The target is a ComFB family late competence development protein from Thermithiobacillus, or possibly one domain of it.

Target sequence: MEFENVHNYFEHLVFNQVRKQLQDVSQDFCEDVACVALNSLPPRYVRQSVDLLFYMSIEESKEMEGRVEAAVTQAIEYVSTRMRDREGI

Its site is mostly helical, taking in a stretch from Q21 to D32, which includes a loop, and another from T73 to I89. The binder is a nanobody with three variable loops, CDR1 to CDR3.

Starting nanobody: EVQLLESGGGLVQPGGSLRLSCAASGRISGIIIMAWFRQAPGKERELVSEIIVGRIKYYADSVKGRFTISRDNSKNTLYLQMNSLKPEDTAVYYCNAISYLNNEISNYWGQGTLVTVSS

Backbone model:
Amino acid sequence: MEFENVHNYFEHLVFNQVRKQLQDVSQDFCEDVACVALNSLPPRYVRQSVDLLFYMSIEESKEMEGRVEAAVTQAIEYVSTRMRDREGI
Amino acid sequence: EVQLLESGGGLVQPGGSLRLSCAASGRISGIIIMAWFRQAPGKERELVSEIIVGRIKYYADSVKGRFTISRDNSKNTLYLQMNSLKPEDTAVYYCNAISYLNNEISNYWGQGTLVTVSS
Repeated sequence: MEFENVHNYFEHLVFNQVRKQLQDVSQDFCEDVACVALNSLPPRYVRQSVDLLFYMSIEESKEMEGRVEAAVTQAIEYVSTRMRDREGI
Repeated sequence: EVQLLESGGGLVQPGGSLRLSCAASGRISGIIIMAWFRQAPGKERELVSEIIVGRIKYYADSVKGRFTISRDNSKNTLYLQMNSLKPEDTAVYYCNAISYLNNEISNYWGQGTLVTVSS
């Protein structure tokens, strides 16, 4: 039994934002940022993304994209601050 | 071992300007933060400004609007443009870089460059 069609709605949105906001950084950093961003967003699991597209207005979609953009930016700052704290500076 | 080297410090009158530079002796991979710290006599070292992932810039309140952090396209050189300098900006300024690669954090410090703001 495989669950290939069940996934978090925000995954692709977060991954795209990470690619947009981060260039020339390690894969490890990008993955840490993506995890923090996803964990800061409300859980939203879908069977294929089509269901959400049918039920979301254009304005709701733009608001959601803005929330994801902000979540990724905040995740970058969070992960970076944690690294500085671990180094004791 | 890669080392950071600061330059551009010196003696300047209040209201003057200085530009600090920081260069690495070799390549540092996976840099996520570059920063300037300073330590005045008898005080703890403090963060002056940092640039995260080459884009997100932060400034201490005491220098905001007067100092500008920048990094060149090579990611190996960090700058601090310091304008409208005040006597309280007198300190040794340190360059710092943090890299994150292969689940390891590496922290690099320079030796410091002295900035003196005095009449």

Every structure and outcome described here is computed, and none is measured. Numbering is sequential along each chain, with no antibody scheme. All mutations are in the binder, and each variant is built from and compared with the current lead, initially the starting nanobody.

Q: What happens with Y100V and I105L, both in CDR3?

A: The calculation disfavors the pair. Y100 lies against the target's D28, F29 and M83 and hydrogen-bonds to its D32, while I105 rests on its M83, R86 and E87. The variant has no reliable pose, but valine plausibly lacks tyrosine's reach and polar tip.

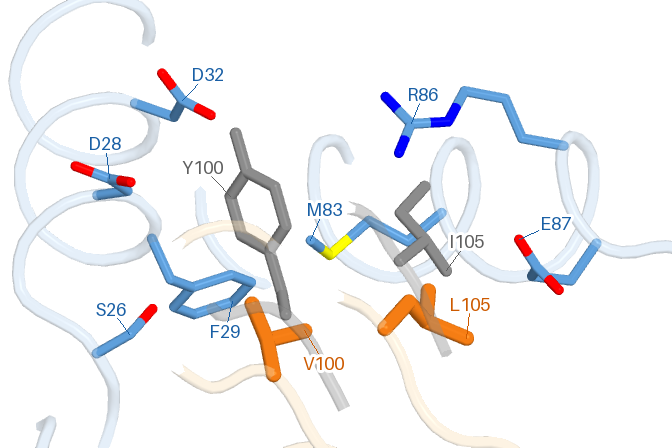
Y100V and I105L near target D28, F29, D32, M83, R86 and E87, with old side chains gray, new ones orange and target residues blue. The close-ups each come from a single predicted structure, whose polar contacts are dashed; some don't hold up in repeat predictions, and the text doesn't count them.

Q: How does V53L in CDR2 fare alongside Y100K?

A: This is predicted to be damaging, and the binder's placement becomes uncertain. V53 sits against the target's hydrophobic L22, F29 and I76, where leucine may fit less well. Lysine could complement the acids near position 100, but that does not rescue the pair.

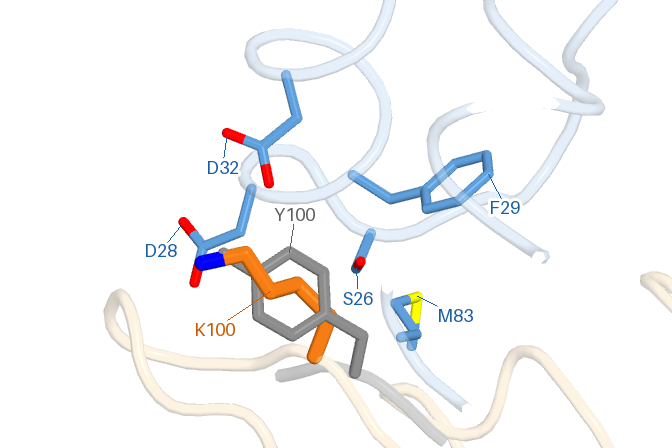
Y100K with target S26, D28, F29, D32 and M83.

Q: What about I52T in CDR2 with N102M in CDR3?

A: The variant is disfavored and yields no dependable complex. Threonine offers less nonpolar surface where I52 meets the target's S80. N102 bonds to the target's D28 through its backbone, which methionine could in principle still do.

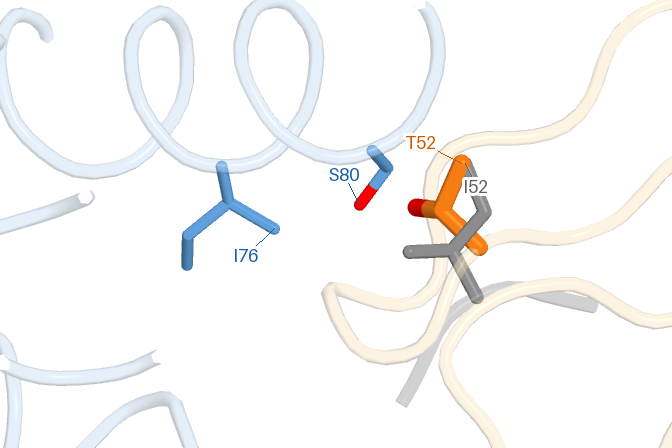
I52T with target I76 and S80.

Q: What do I98N and L101S do in CDR3?

A: They are predicted to be advantageous, and this variant becomes the current lead. I98 rested on the target's R84 and I89, whereas N98 hydrogen-bonds to R84. Position 101 only grazes the target either way, so serine may spare an exposed greasy side chain. Some packing is lost elsewhere, including binder W109 on target I89, and neither mutation can be credited alone.

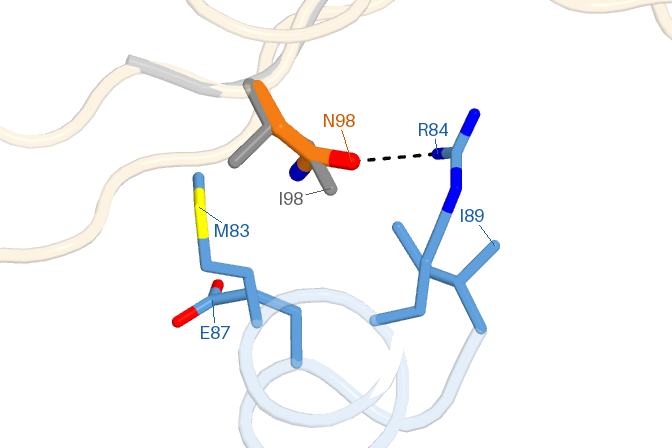
I98N with target M83, R84, E87 and I89.

Q: How do N96I and I105T, also in CDR3, compare?

A: The calculation strongly disfavors them and finds no convincing pose. Isoleucine cannot make the side-chain hydrogen bond that suits N96 to the target's R84. Threonine also shortens the side chain lying on the target's M83, R86 and E87.

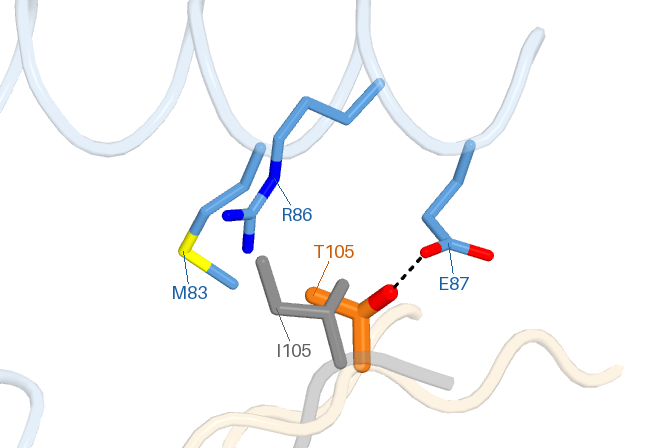
I105T with target M83, R86 and E87.

Q: What follows from I33Y in CDR1, R55T, S99M and I105R?

A: The set is predicted to be very damaging. I33 touches the target's S80 and R84, R55 bonds to its Q21 backbone, and S99 brushes its M83. With no trustworthy structure, one can only suspect crowding by tyrosine, lost reach at 55, or repulsion between the new arginine and the target's R86.

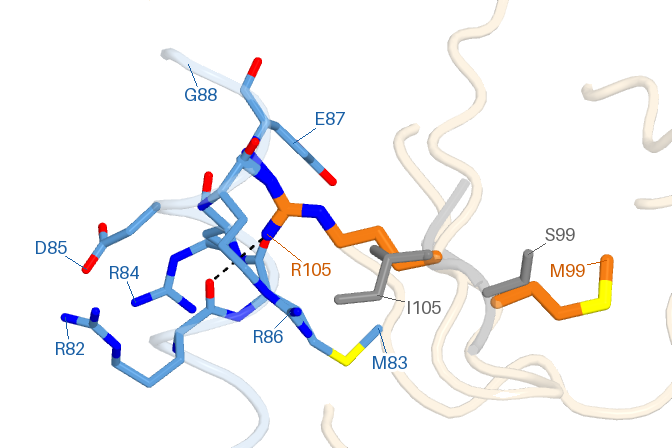
I105R and S99M with target M83, R84, R86 and E87.

Q: What if I33Y, V53W, I56F and N98Y introduce aromatic rings?

A: This variant is heavily disfavored, and its position on the target is unresolved. All the replaced residues already touch the target, with I56 on its I76 and E77 and N98 bonded to its R84. There may be too little room for the rings together.

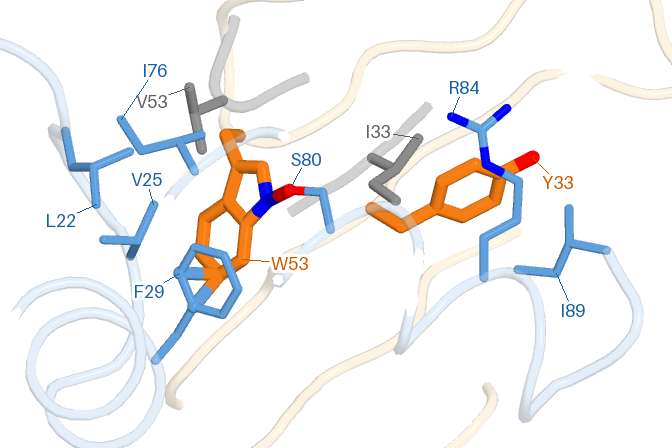
V53W and I33Y with target L22, V25, F29, I76, S80 and R84.

Q: What is the effect of shortening side chains with I33V and E50D?

A: The predicted effect is damaging, with no reliable pose. E50 in CDR2 forms a salt bridge with the target's R84, and aspartate keeps the charge but may not reach. Valine also trims a side chain that touches the target's S80 and R84.

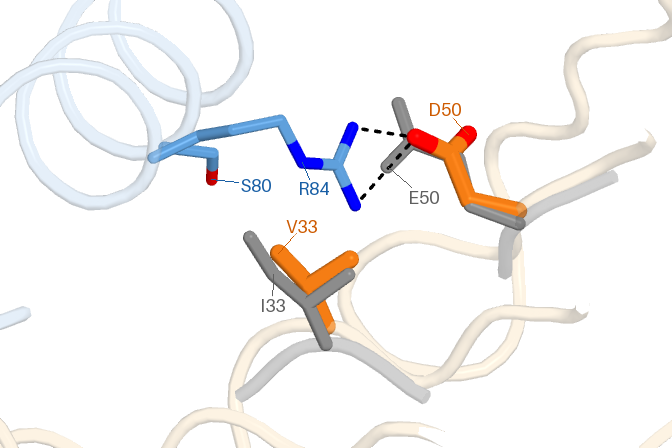
I33V and E50D with target S80 and R84.

Q: How does I32V in CDR1 do with N96W?

A: The calculation disfavors it. V32 keeps the contacts with the target's F29 and M83 and adds its S80. W96 lies against the target's R84 and I89, but the hydrogen bonds to R84 from binder positions 96 and 98 disappear. Packing seems a poor substitute for polar partners to this arginine.

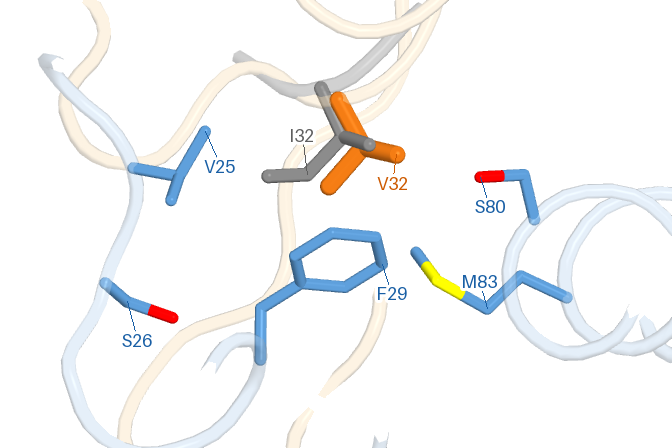
I32V with target F29, S80 and M83.

Q: What comes of N98I, S99Q, S101D and I105V in CDR3?

A: They are predicted to be tolerated, with little net change, so the current lead stays. I98 trades the hydrogen bond to the target's R84 for packing on its I89. Q99 makes no lasting contact, D101 meets the target's S26, and V105 keeps its M83 and E87 but loses R86. Binder W109 regains target I89, and gains and losses apparently cancel.

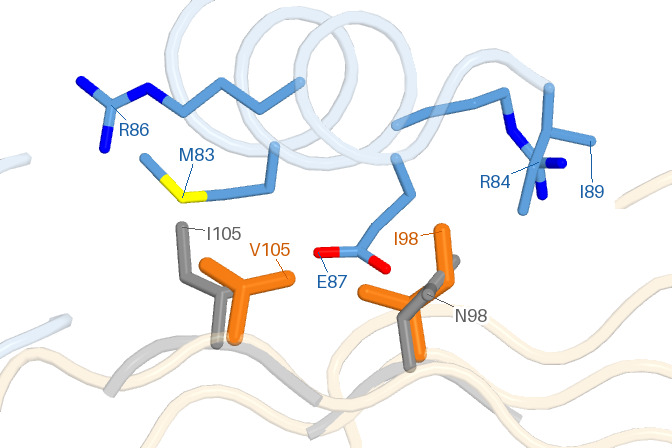
I105V and N98I with target M83, R84, R86, E87 and I89.

Q: What about G30D in CDR1, with Y58N, N98L and I105V?

A: The calculation favors this set, which becomes the current lead. L98 gives up the hydrogen bond but lies across the target's M83, R84 and I89, suggesting that leucine suits their nonpolar portions. V105 preserves isoleucine's contacts, while D30 and N58 newly graze the target's S26 and E77, respectively. Binder W109 recovers target I89, and the backbone of binder N103 bonds to target R86.

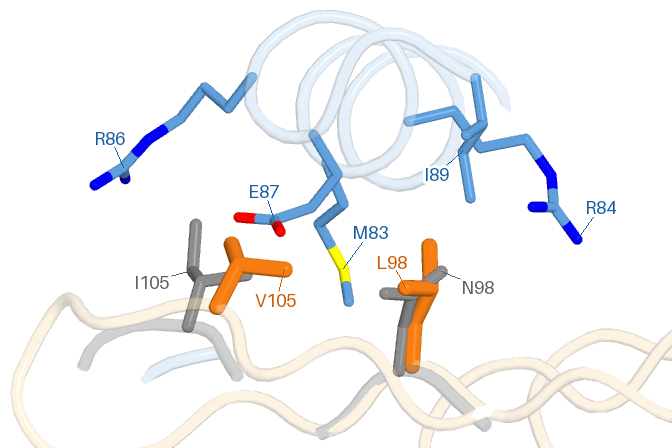
N98L and I105V with target M83, R84, R86, E87 and I89.

Q: How do I32L, N103H, V105Y and N107D perform?

A: They are predicted to be severely damaging, leaving no credible pose. Leucine changes the shape resting on the target's F29 and M83, and histidine replaces a residue that binds through its backbone. Tyrosine may crowd position 105, and D107 would put a negative charge beside the target's E87.

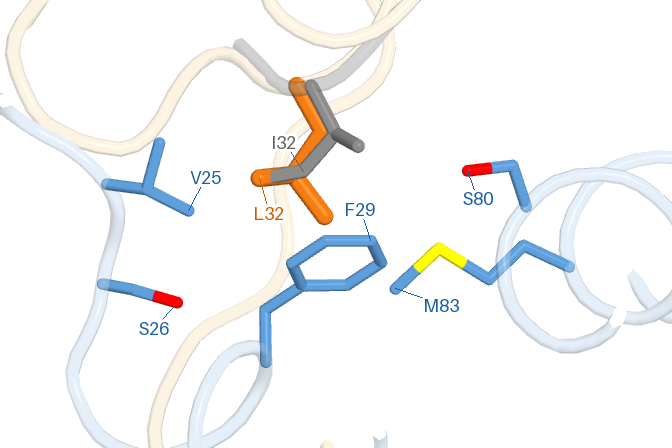
I32L with target F29, S80 and M83.

Q: What happens with I28T and I33T in CDR1, plus S99Q and E104I in CDR3?

A: This combination is predicted to be advantageous and takes over as the current lead. The mutated residues explain little: T28, Q99 and I104 make no steady contact, and T33 loosens against the target's S80 and R84. However, binder D30 now settles on the target's S26 and hydrogen-bonds to the backbone of its D24 and S26. CDR1 may therefore be better seated, although binder Y100 loses some packing on target D32.

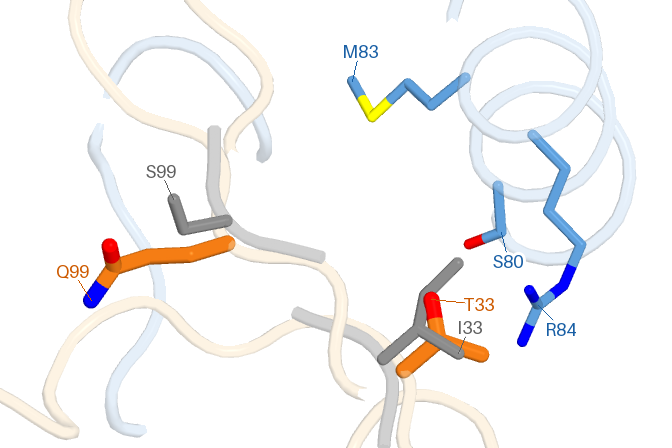
I33T and S99Q with target S80, M83 and R84.

Q: What do T33I, N58Y, L98I and N103G produce?

A: The result is disfavored. I33 rests on the target's S80 again, Y58 makes no steady contact, I98 still meets its R84, and G103 keeps a backbone bond to its D28. Binder I52 loses target E77, but such small shifts do not clearly explain the decline.

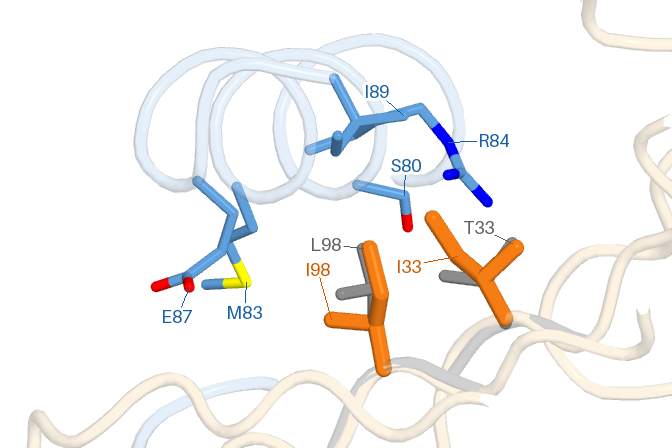
L98I and T33I with target S80, M83, R84 and I89.

Q: How does CDR3 respond to Y100R, S101Y, V105S and N107K?

A: The set is predicted to be tolerated, roughly matching the current lead without replacing it. R100 keeps the packing on the target's F29 and M83 and forms salt bridges with its D28 and D32, though near its like-charged R86. Y101 stays peripheral, S105 loosens against the target's M83 and E87, and K107 bonds to the backbone of that E87. New polar contacts may offset the weaker packing.

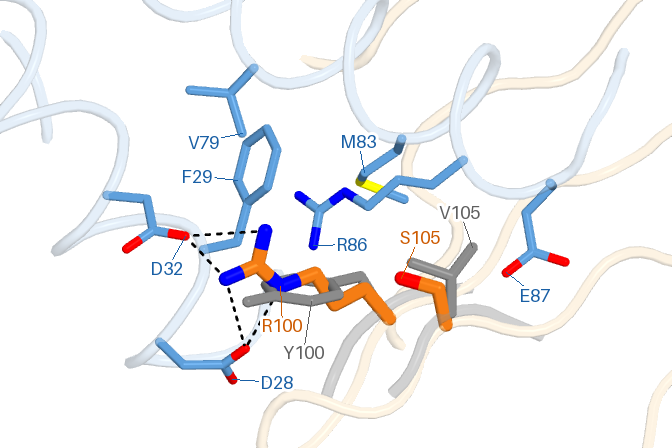
Y100R and V105S with target D28, F29, D32, M83, R86 and E87.

Q: What about R55K with Y100L?

A: The calculation disfavors the pair. K55 still bonds to the target's Q21 backbone. L100 retains the backbone bond to the target's S26 and the packing on its D28, F29 and M83, but cannot hydrogen-bond to its D32. That loss is a plausible cause, though R55K may contribute.

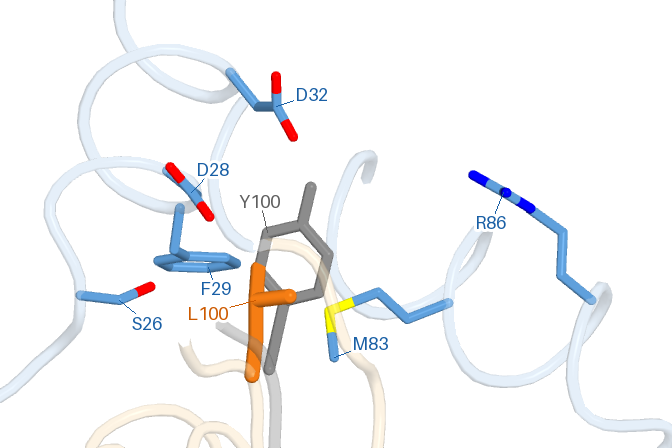
Y100L with target S26, D28, F29, D32 and M83.

Q: What results from T33E, I52F, I56Y and V105K?

A: The prediction is highly damaging, with no well-defined complex. I52 and I56 lie along the target helix bearing T73, I76, E77 and S80, where rings may be too bulky. Charges also arrive at 33, near the target's S80 and R84, and at 105, on its M83 and E87.

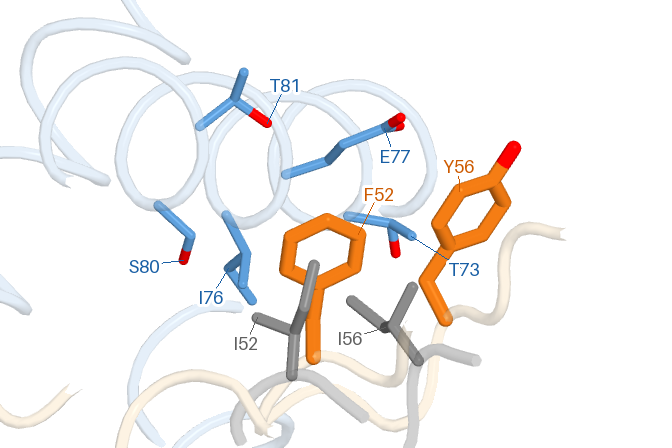
I52F and I56Y with target T73, I76, E77 and S80.

Q: How do E50A, I56S, Y100K and V105P fare?

A: They are strongly disfavored, and no pose can be trusted. Alanine cannot form the salt bridge to the target's R84, and serine offers little surface to its T73, I76 and E77. Lysine removes the ring lying on the target's F29 and M83, while proline may distort CDR3.

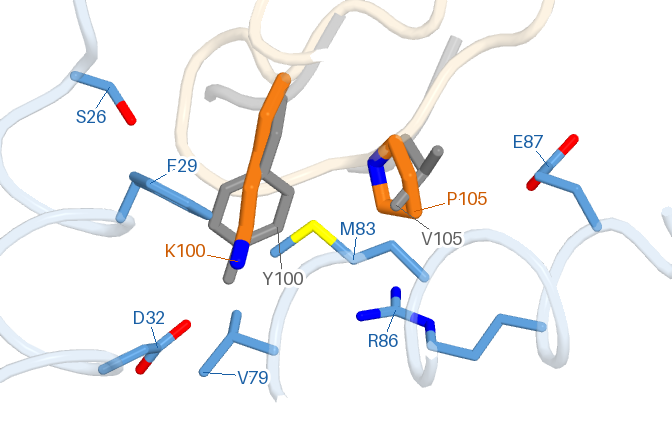
Y100K and V105P, laid onto the earlier design's pose, with target F29, D32, M83, R86 and E87.

Q: What is the outcome of D30K, I32Y, R55Q and N96D?

A: The variant is predicted to be very damaging. D96 gains a salt bridge with the target's R84, and Y32 adds its S80 to F29 and M83. But Q55 loses the target's Q21, and K30, though still bonded to its D24 backbone, drops the hydrogen bond to its S26. Binder Y100 and N102 also lose their bonds to target D32 and D28, respectively, which seems to outweigh the gains.

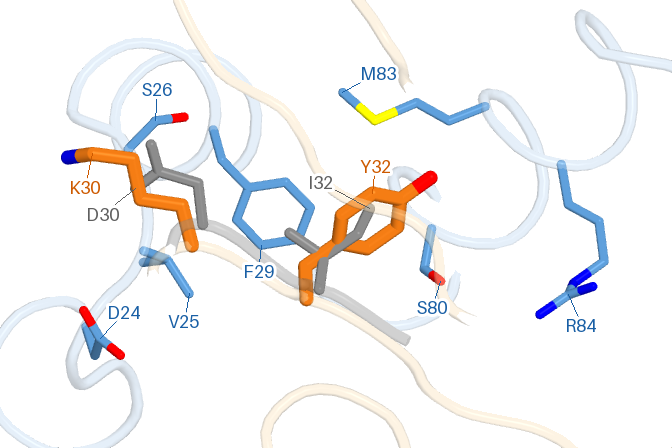
I32Y and D30K with target D24, V25, S26, F29, S80 and M83.

The best design is the lead formed by adding I28T, I33T, S99Q and E104I. It also carries G30D, Y58N, I98L, L101S and I105V relative to the start. The calculation favors it by a wide margin over the starting nanobody, with moderate confidence in the interface.

Final nanobody: EVQLLESGGGLVQPGGSLRLSCAASGRTSDIITMAWFRQAPGKERELVSEIIVGRIKNYADSVKGRFTISRDNSKNTLYLQMNSLKPEDTAVYYCNALQYSNNIVSNYWGQGTLVTVSS

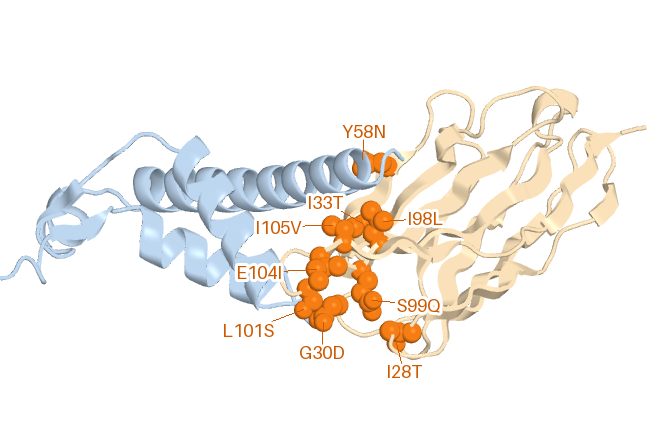
The whole final complex, with the target pale blue, the binder pale orange and side chains that differ from the start as orange spheres.

Because mutations came in groups, preferences at single positions are inferences. The predictions favor surrounding the target's R84 with a glutamate at binder position 50, an asparagine at 96 and packing from F37 and L98, with binder W109 on the target's neighboring I89. They favor keeping the branched aliphatic I32, I52, V53 and I56 against the target surface formed by L22, F29, T73, I76, E77, S80 and M83.

Binder position 100 appears to need a side chain that both covers the target's F29 and M83 and bonds to its D32. Tyrosine does so and arginine is tolerated in one combination, whereas variants with valine, leucine or lysine are disfavored. Around the edges, the predictions favor D30 against the target's D24 to S26 loop, R55 reaching its Q21, the CDR3 backbone bonding to its S26 and D28, and a compact valine at 105 on its M83 and E87.

The changes to avoid, by these predictions, are aromatic rings at binder positions 32, 33, 52, 53 and 56, bulky or positively charged residues at 105, and loss of the polar partners that E50 and N96 provide for the target's R84.